The target is a PadR-family transcription regulator (a PadR N-terminal domain-containing protein) from Bacillota.

Target sequence: MSRANSLQTEQLTDSAYYILLALIVPRHGYAIMKYIEELTDGEVKIGPATLYTLIKKMQKTGYILLNEDDDDRRKTYQLTAKGEWVITAEIERRLRMARHGNAALHQSKEEASHEKE

Starting nanobody, numbered sequentially rather than by an antibody scheme: QVQLQESGGGLEQAGDSLRLSCAASGLTFSLYGAGWFRQAPGKEREFVAYIMRILGSTYYTNSVKGRFTISRDNAKNTVYLQMNSLKPEDTAVYYCARKRRANEDFSPSTFDYWGQGTQVTVSS

All structures and binding effects here are computational predictions, not experimental measurements.

## Variant 1: Y50->R, R100->Y, N103->L

If Y50->R, R100->Y and N103->L are introduced into the starting nanobody, the predicted verdict is a large impairment. Binder Y50, in CDR2, lies against target W85, while the two CDR3 residues make little or no contact. Putting a charge beside that tryptophan may be the problem, but the variant cannot be placed reliably on the target, so this is conjecture.

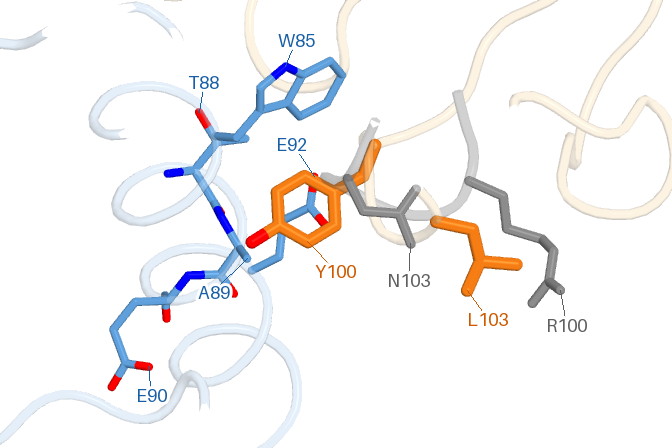
R100->Y and N103->L, laid onto the earlier pose near target W85, A89 and E92, with old side chains gray, new ones orange and target residues blue. In every panel, a dashed line is a polar contact in that particular model; the discussion ignores those that don't recur across predictions.

## Variant 2: Y32->L, N103->S, D112->A

When Y32->L, N103->S and D112->A are introduced, predicted binding improves, and this becomes the running best. In CDR1, Y32 rests on target E92, whereas leucine only grazes target T88. Binder position 103 still brushes target W85, and 112 makes no lasting contact. Elsewhere, binder R53 gains a backbone hydrogen bond to target E84, binder L55 reaches target T80, and binder L31 leaves target E92. No single mutation can take the credit.

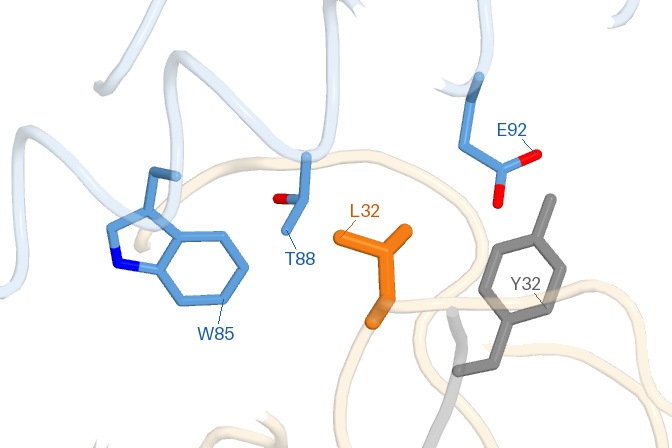
Y32->L with target W85, T88 and E92.

## Variant 3: E104->P

E104->P makes predicted binding stronger and is carried forward. Both residues lie against target W85, but proline offers a nonpolar ring and may stiffen CDR3. CDR2 shifts too: G56 and S57 gain hydrogen bonds to target E84 as R53 loses its own, and binder L55 trades target T80 for I24.

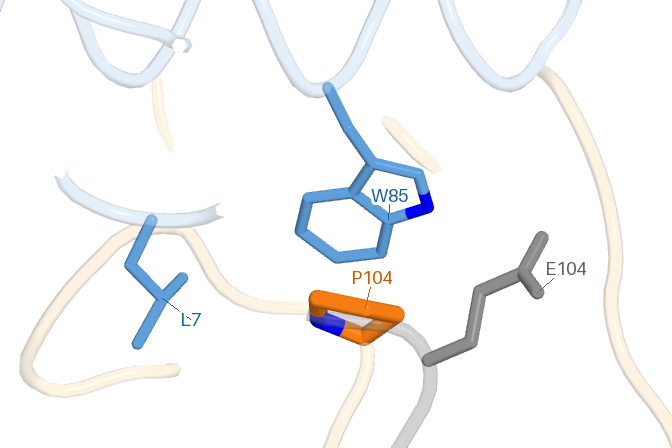
E104->P with target L7 and W85.

## Variant 4: Y50->M, L55->H, R101->Y

Here Y50->M, L55->H and R101->Y sharply lower predicted binding. They remove a positive charge near target R96, but also replace the aromatic ring against target W85 and the leucine touching target I24, L79 and E84. Disturbed nonpolar packing is a plausible cause, though there is no trustworthy model of the new complex to check.

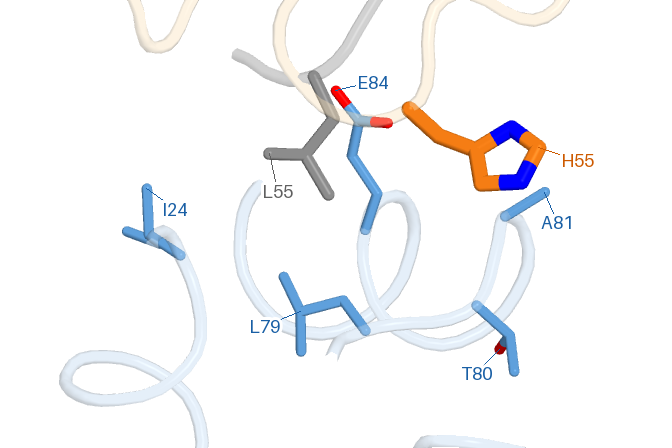
L55->H with target I24, L79 and E84.

## Variant 5: R53->G

With R53->G, the predicted verdict is improvement, and the glycine joins the running best. Either residue only skims target E84, so direct contact does not explain the gain. Glycine may let the loops settle differently: binder L31 now meets target T88, and binder A102 gains a backbone hydrogen bond to target E92.

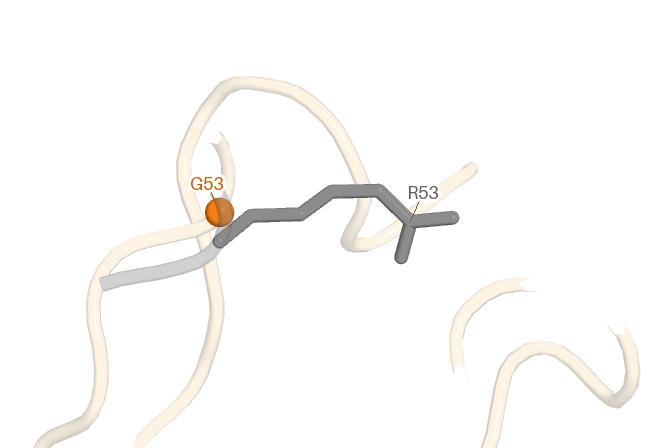
R53->G, with no target residue close enough to be drawn.

## Variant 6: L55->F, R100->T, S103->G

When L55->F, R100->T and S103->G enter the running best, modelled binding declines steeply. Phenylalanine keeps leucine's neighbours and adds target I87, yet binder positions 54 and 55 both lose their backbone hydrogen bonds to target E84. Binder I54 also leaves target I24, and binder L31 leaves target T88. The larger ring may displace CDR2, although the two peripheral CDR3 mutations could contribute.

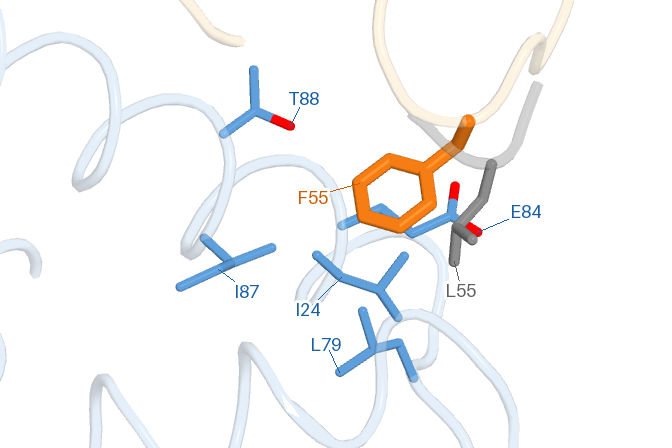
L55->F with target I24, L79, E84 and I87.

## Variant 7: Y59->L

Y59->L makes predicted binding weaker. This CDR2 tyrosine both presses against target W85 and hydrogen-bonds to it, and leucine does neither. Being hydrophobic is evidently not enough here: the position seems to need tyrosine's reach, its hydroxyl, or both.

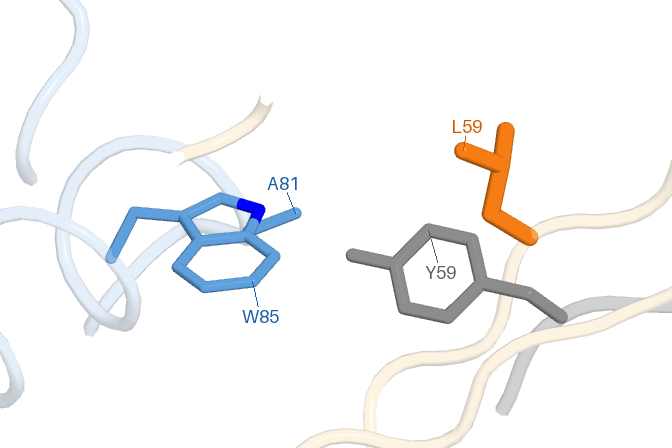
Y59->L with target A81 and W85.

## Variant 8: L32->Y, P104->E, F106->L

Here L32->Y, P104->E and F106->L lower predicted binding, even though the restored tyrosine adds a hydrogen bond to target E92. Binder positions 104 and 106 still touch target W85, but both have lost their rings and may fit it less well. Undoing the favourable proline of variant 3 probably accounts for part of the loss.

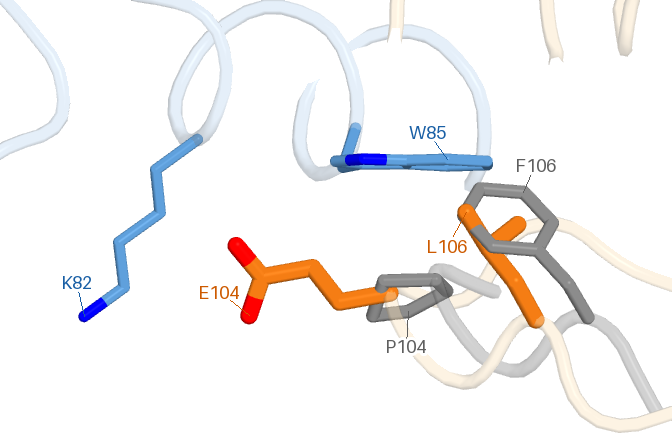
P104->E and F106->L with target K82 and W85.

## Variant 9: L31->F, M52->G, P104->E

If L31->F, M52->G and P104->E are introduced, severe impairment is predicted. Binder F31 extends to target L95, and binder E104 hydrogen-bonds to target W85. However, glycine removes the methionine side chain that covers target E84 and W85, and binder R101 comes away from target R96. A gap in CDR2 and the loss of proline may outweigh the added contacts.

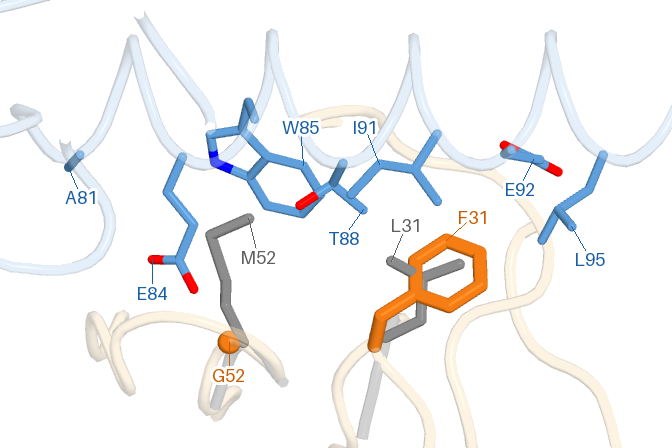
L31->F and M52->G with target E84, W85, I91 and L95.

## Variant 10: L55->R

When L55->R is introduced, predicted binding declines. Arginine finds a hydrogen bond to the backbone of target L79 but gives up target I24, and binder I54 loses its backbone hydrogen bond to target E84. A positive charge near a glutamate looks attractive, yet the nonpolar patch of target I24 and L79 appears to prefer leucine.

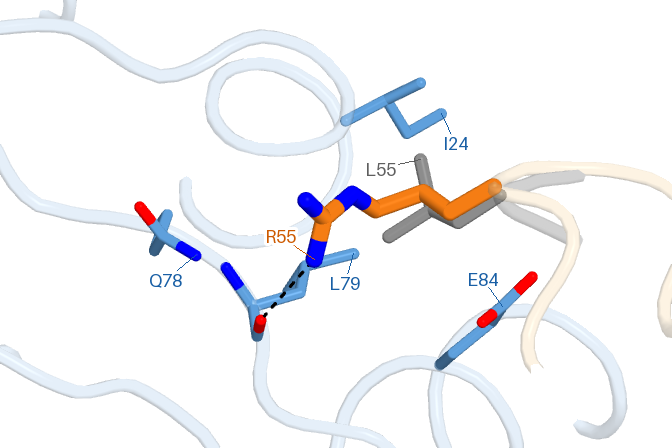
L55->R with target I24, L79 and E84.

## Variant 11: S57->W

S57->W makes computed binding weaker. Serine hydrogen-bonds to target E84 through both its backbone and its hydroxyl. Tryptophan spreads over target T80, A81 and E84, but both bonds disappear, as does the one from binder G56. The extra surface apparently cannot repay the glutamate for its lost polar partners.

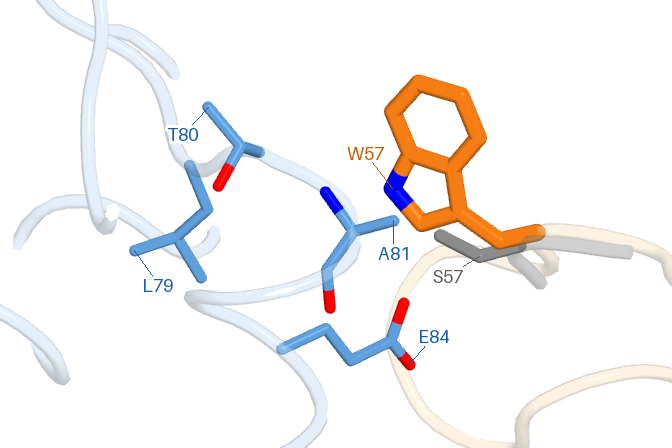
S57->W with target T80, A81 and E84.

## Variant 12: R101->E, S103->W, P104->M

Here R101->E, S103->W and P104->M greatly lower predicted binding. Glutamate removes the like-charge pairing with target R96, but loses contact instead of forming a salt bridge. Tryptophan reaches target A4, and methionine stays on target W85. Binder A102 loses its backbone hydrogen bond to target E92, suggesting that the mutations together unsettle CDR3.

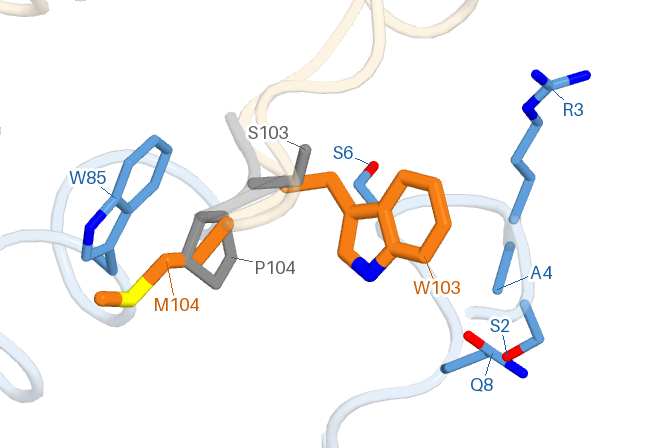
P104->M and S103->W with target A4 and W85.

## Variant 13: S103->N

With S103->N, the predicted verdict is essentially no change, and serine stays. Both side chains merely brush target W85. Because this reverses one mutation from variant 2, it hints that the other two mattered more there, although the surrounding sequence has since changed.

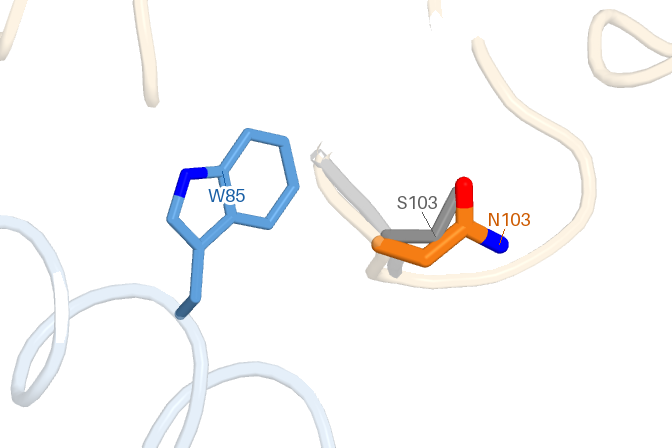
S103->N with target W85.

## Variant 14: L55->N

When L55->N enters the running best, modelled binding declines. Asparagine hydrogen-bonds to target E84 through its side chain, but loses leucine's packing and backbone bond. Neighbouring binder I54 also loses target I24 and T88, along with its backbone bond to target E84. As asparagine is close to leucine in size, polarity is the likelier culprit.

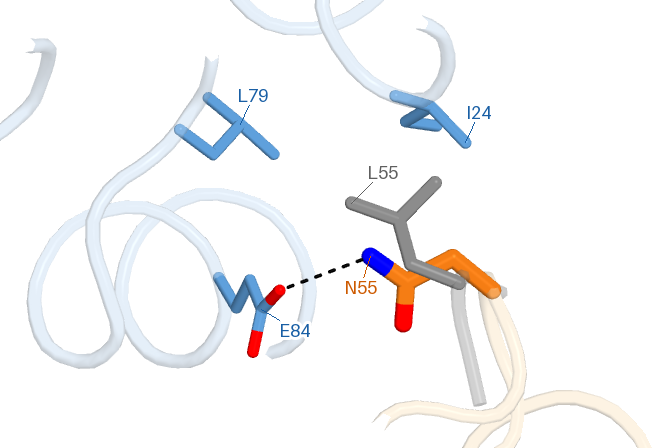
L55->N with target I24, L79 and E84.

## Variant 15: L55->K

L55->K makes predicted binding weaker. Lysine preserves the contacts with target L79 and E84, including the backbone hydrogen bond, and loses only target I24. Arginine and asparagine lose it too, which suggests that this nonpolar contact matters.

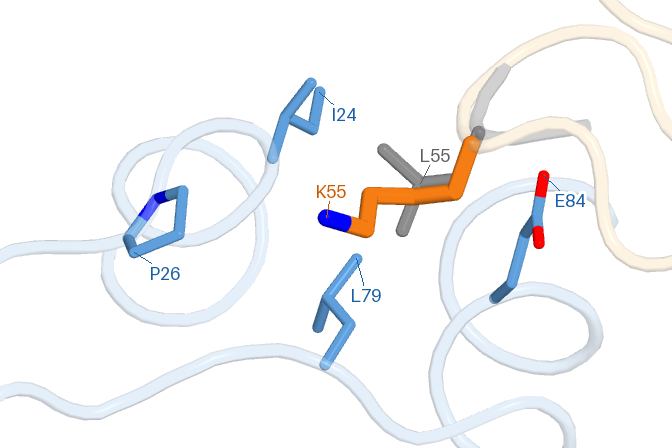
L55->K with target I24, L79 and E84.

## Variant 16: G56->F

Here G56->F lowers predicted binding. The position keeps its backbone hydrogen bond to target E84, but binder S57 loses its own, and the ring gains no contact. Glycine probably permits a turn that points both backbone groups at the glutamate.

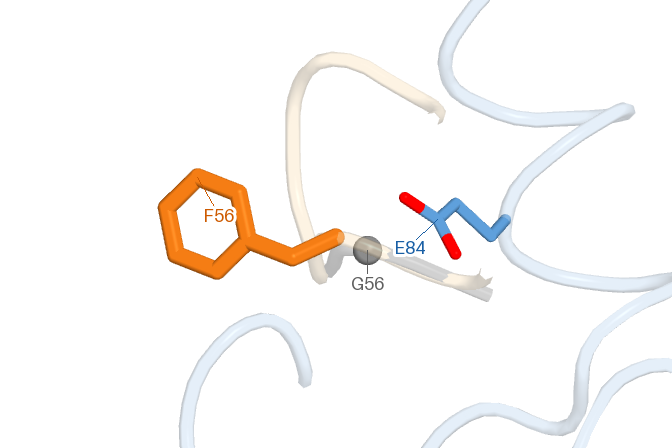
G56->F with target E84.

## The final design and what the target wants

The overall best is variant 5, which carries Y32->L, R53->G, N103->S, E104->P and D112->A. It is predicted to bind far better than the start, with a confidently modelled interface.

Final sequence: QVQLQESGGGLEQAGDSLRLSCAASGLTFSLLGAGWFRQAPGKEREFVAYIMGILGSTYYTNSVKGRFTISRDNAKNTVYLQMNSLKPEDTAVYYCARKRRASPDFSPSTFAYWGQGTQVTVSS

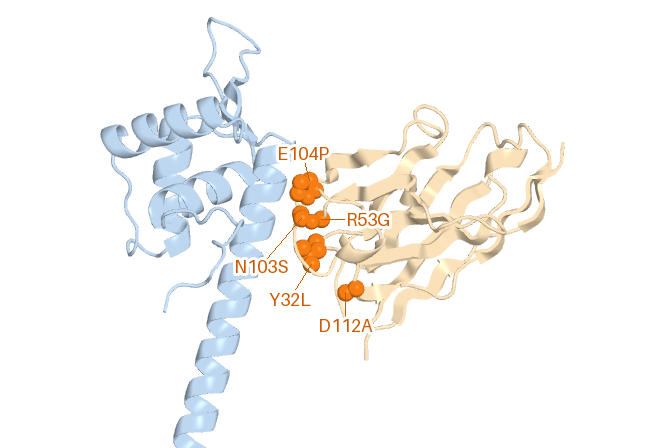
The final complex, with the target pale blue, the binder pale orange and side chains that differ from the start as orange spheres.

The predictions favour a binder built around E84 and W85 on a target helix. Target E84 takes hydrogen bonds from the backbone of binder I54 through S57 and from the serine hydroxyl, which favours glycine at 56 and a small polar residue at 57. Binder I54 and L55 supply aliphatic packing against target I24, and leucine fares best of everything tried at 55.

Target W85 is best served by aromatic and nonpolar neighbours: binder Y50, M52, Y59, A102, P104 and F106. Single mutations support Y59 and P104, while the case for the others is indirect. Further along the helix, binder L31, L32 and A102 engage target E92. At the margins, binder position 53 favours glycine over arginine, and 103 accepts serine or asparagine.

The predictions argue against charged or polar residues at binder position 55, bulky rings at 56 or 57, and thinning the cluster around target W85. Above all, they discourage adding contacts at the expense of the CDR2 hydrogen bonds to target E84.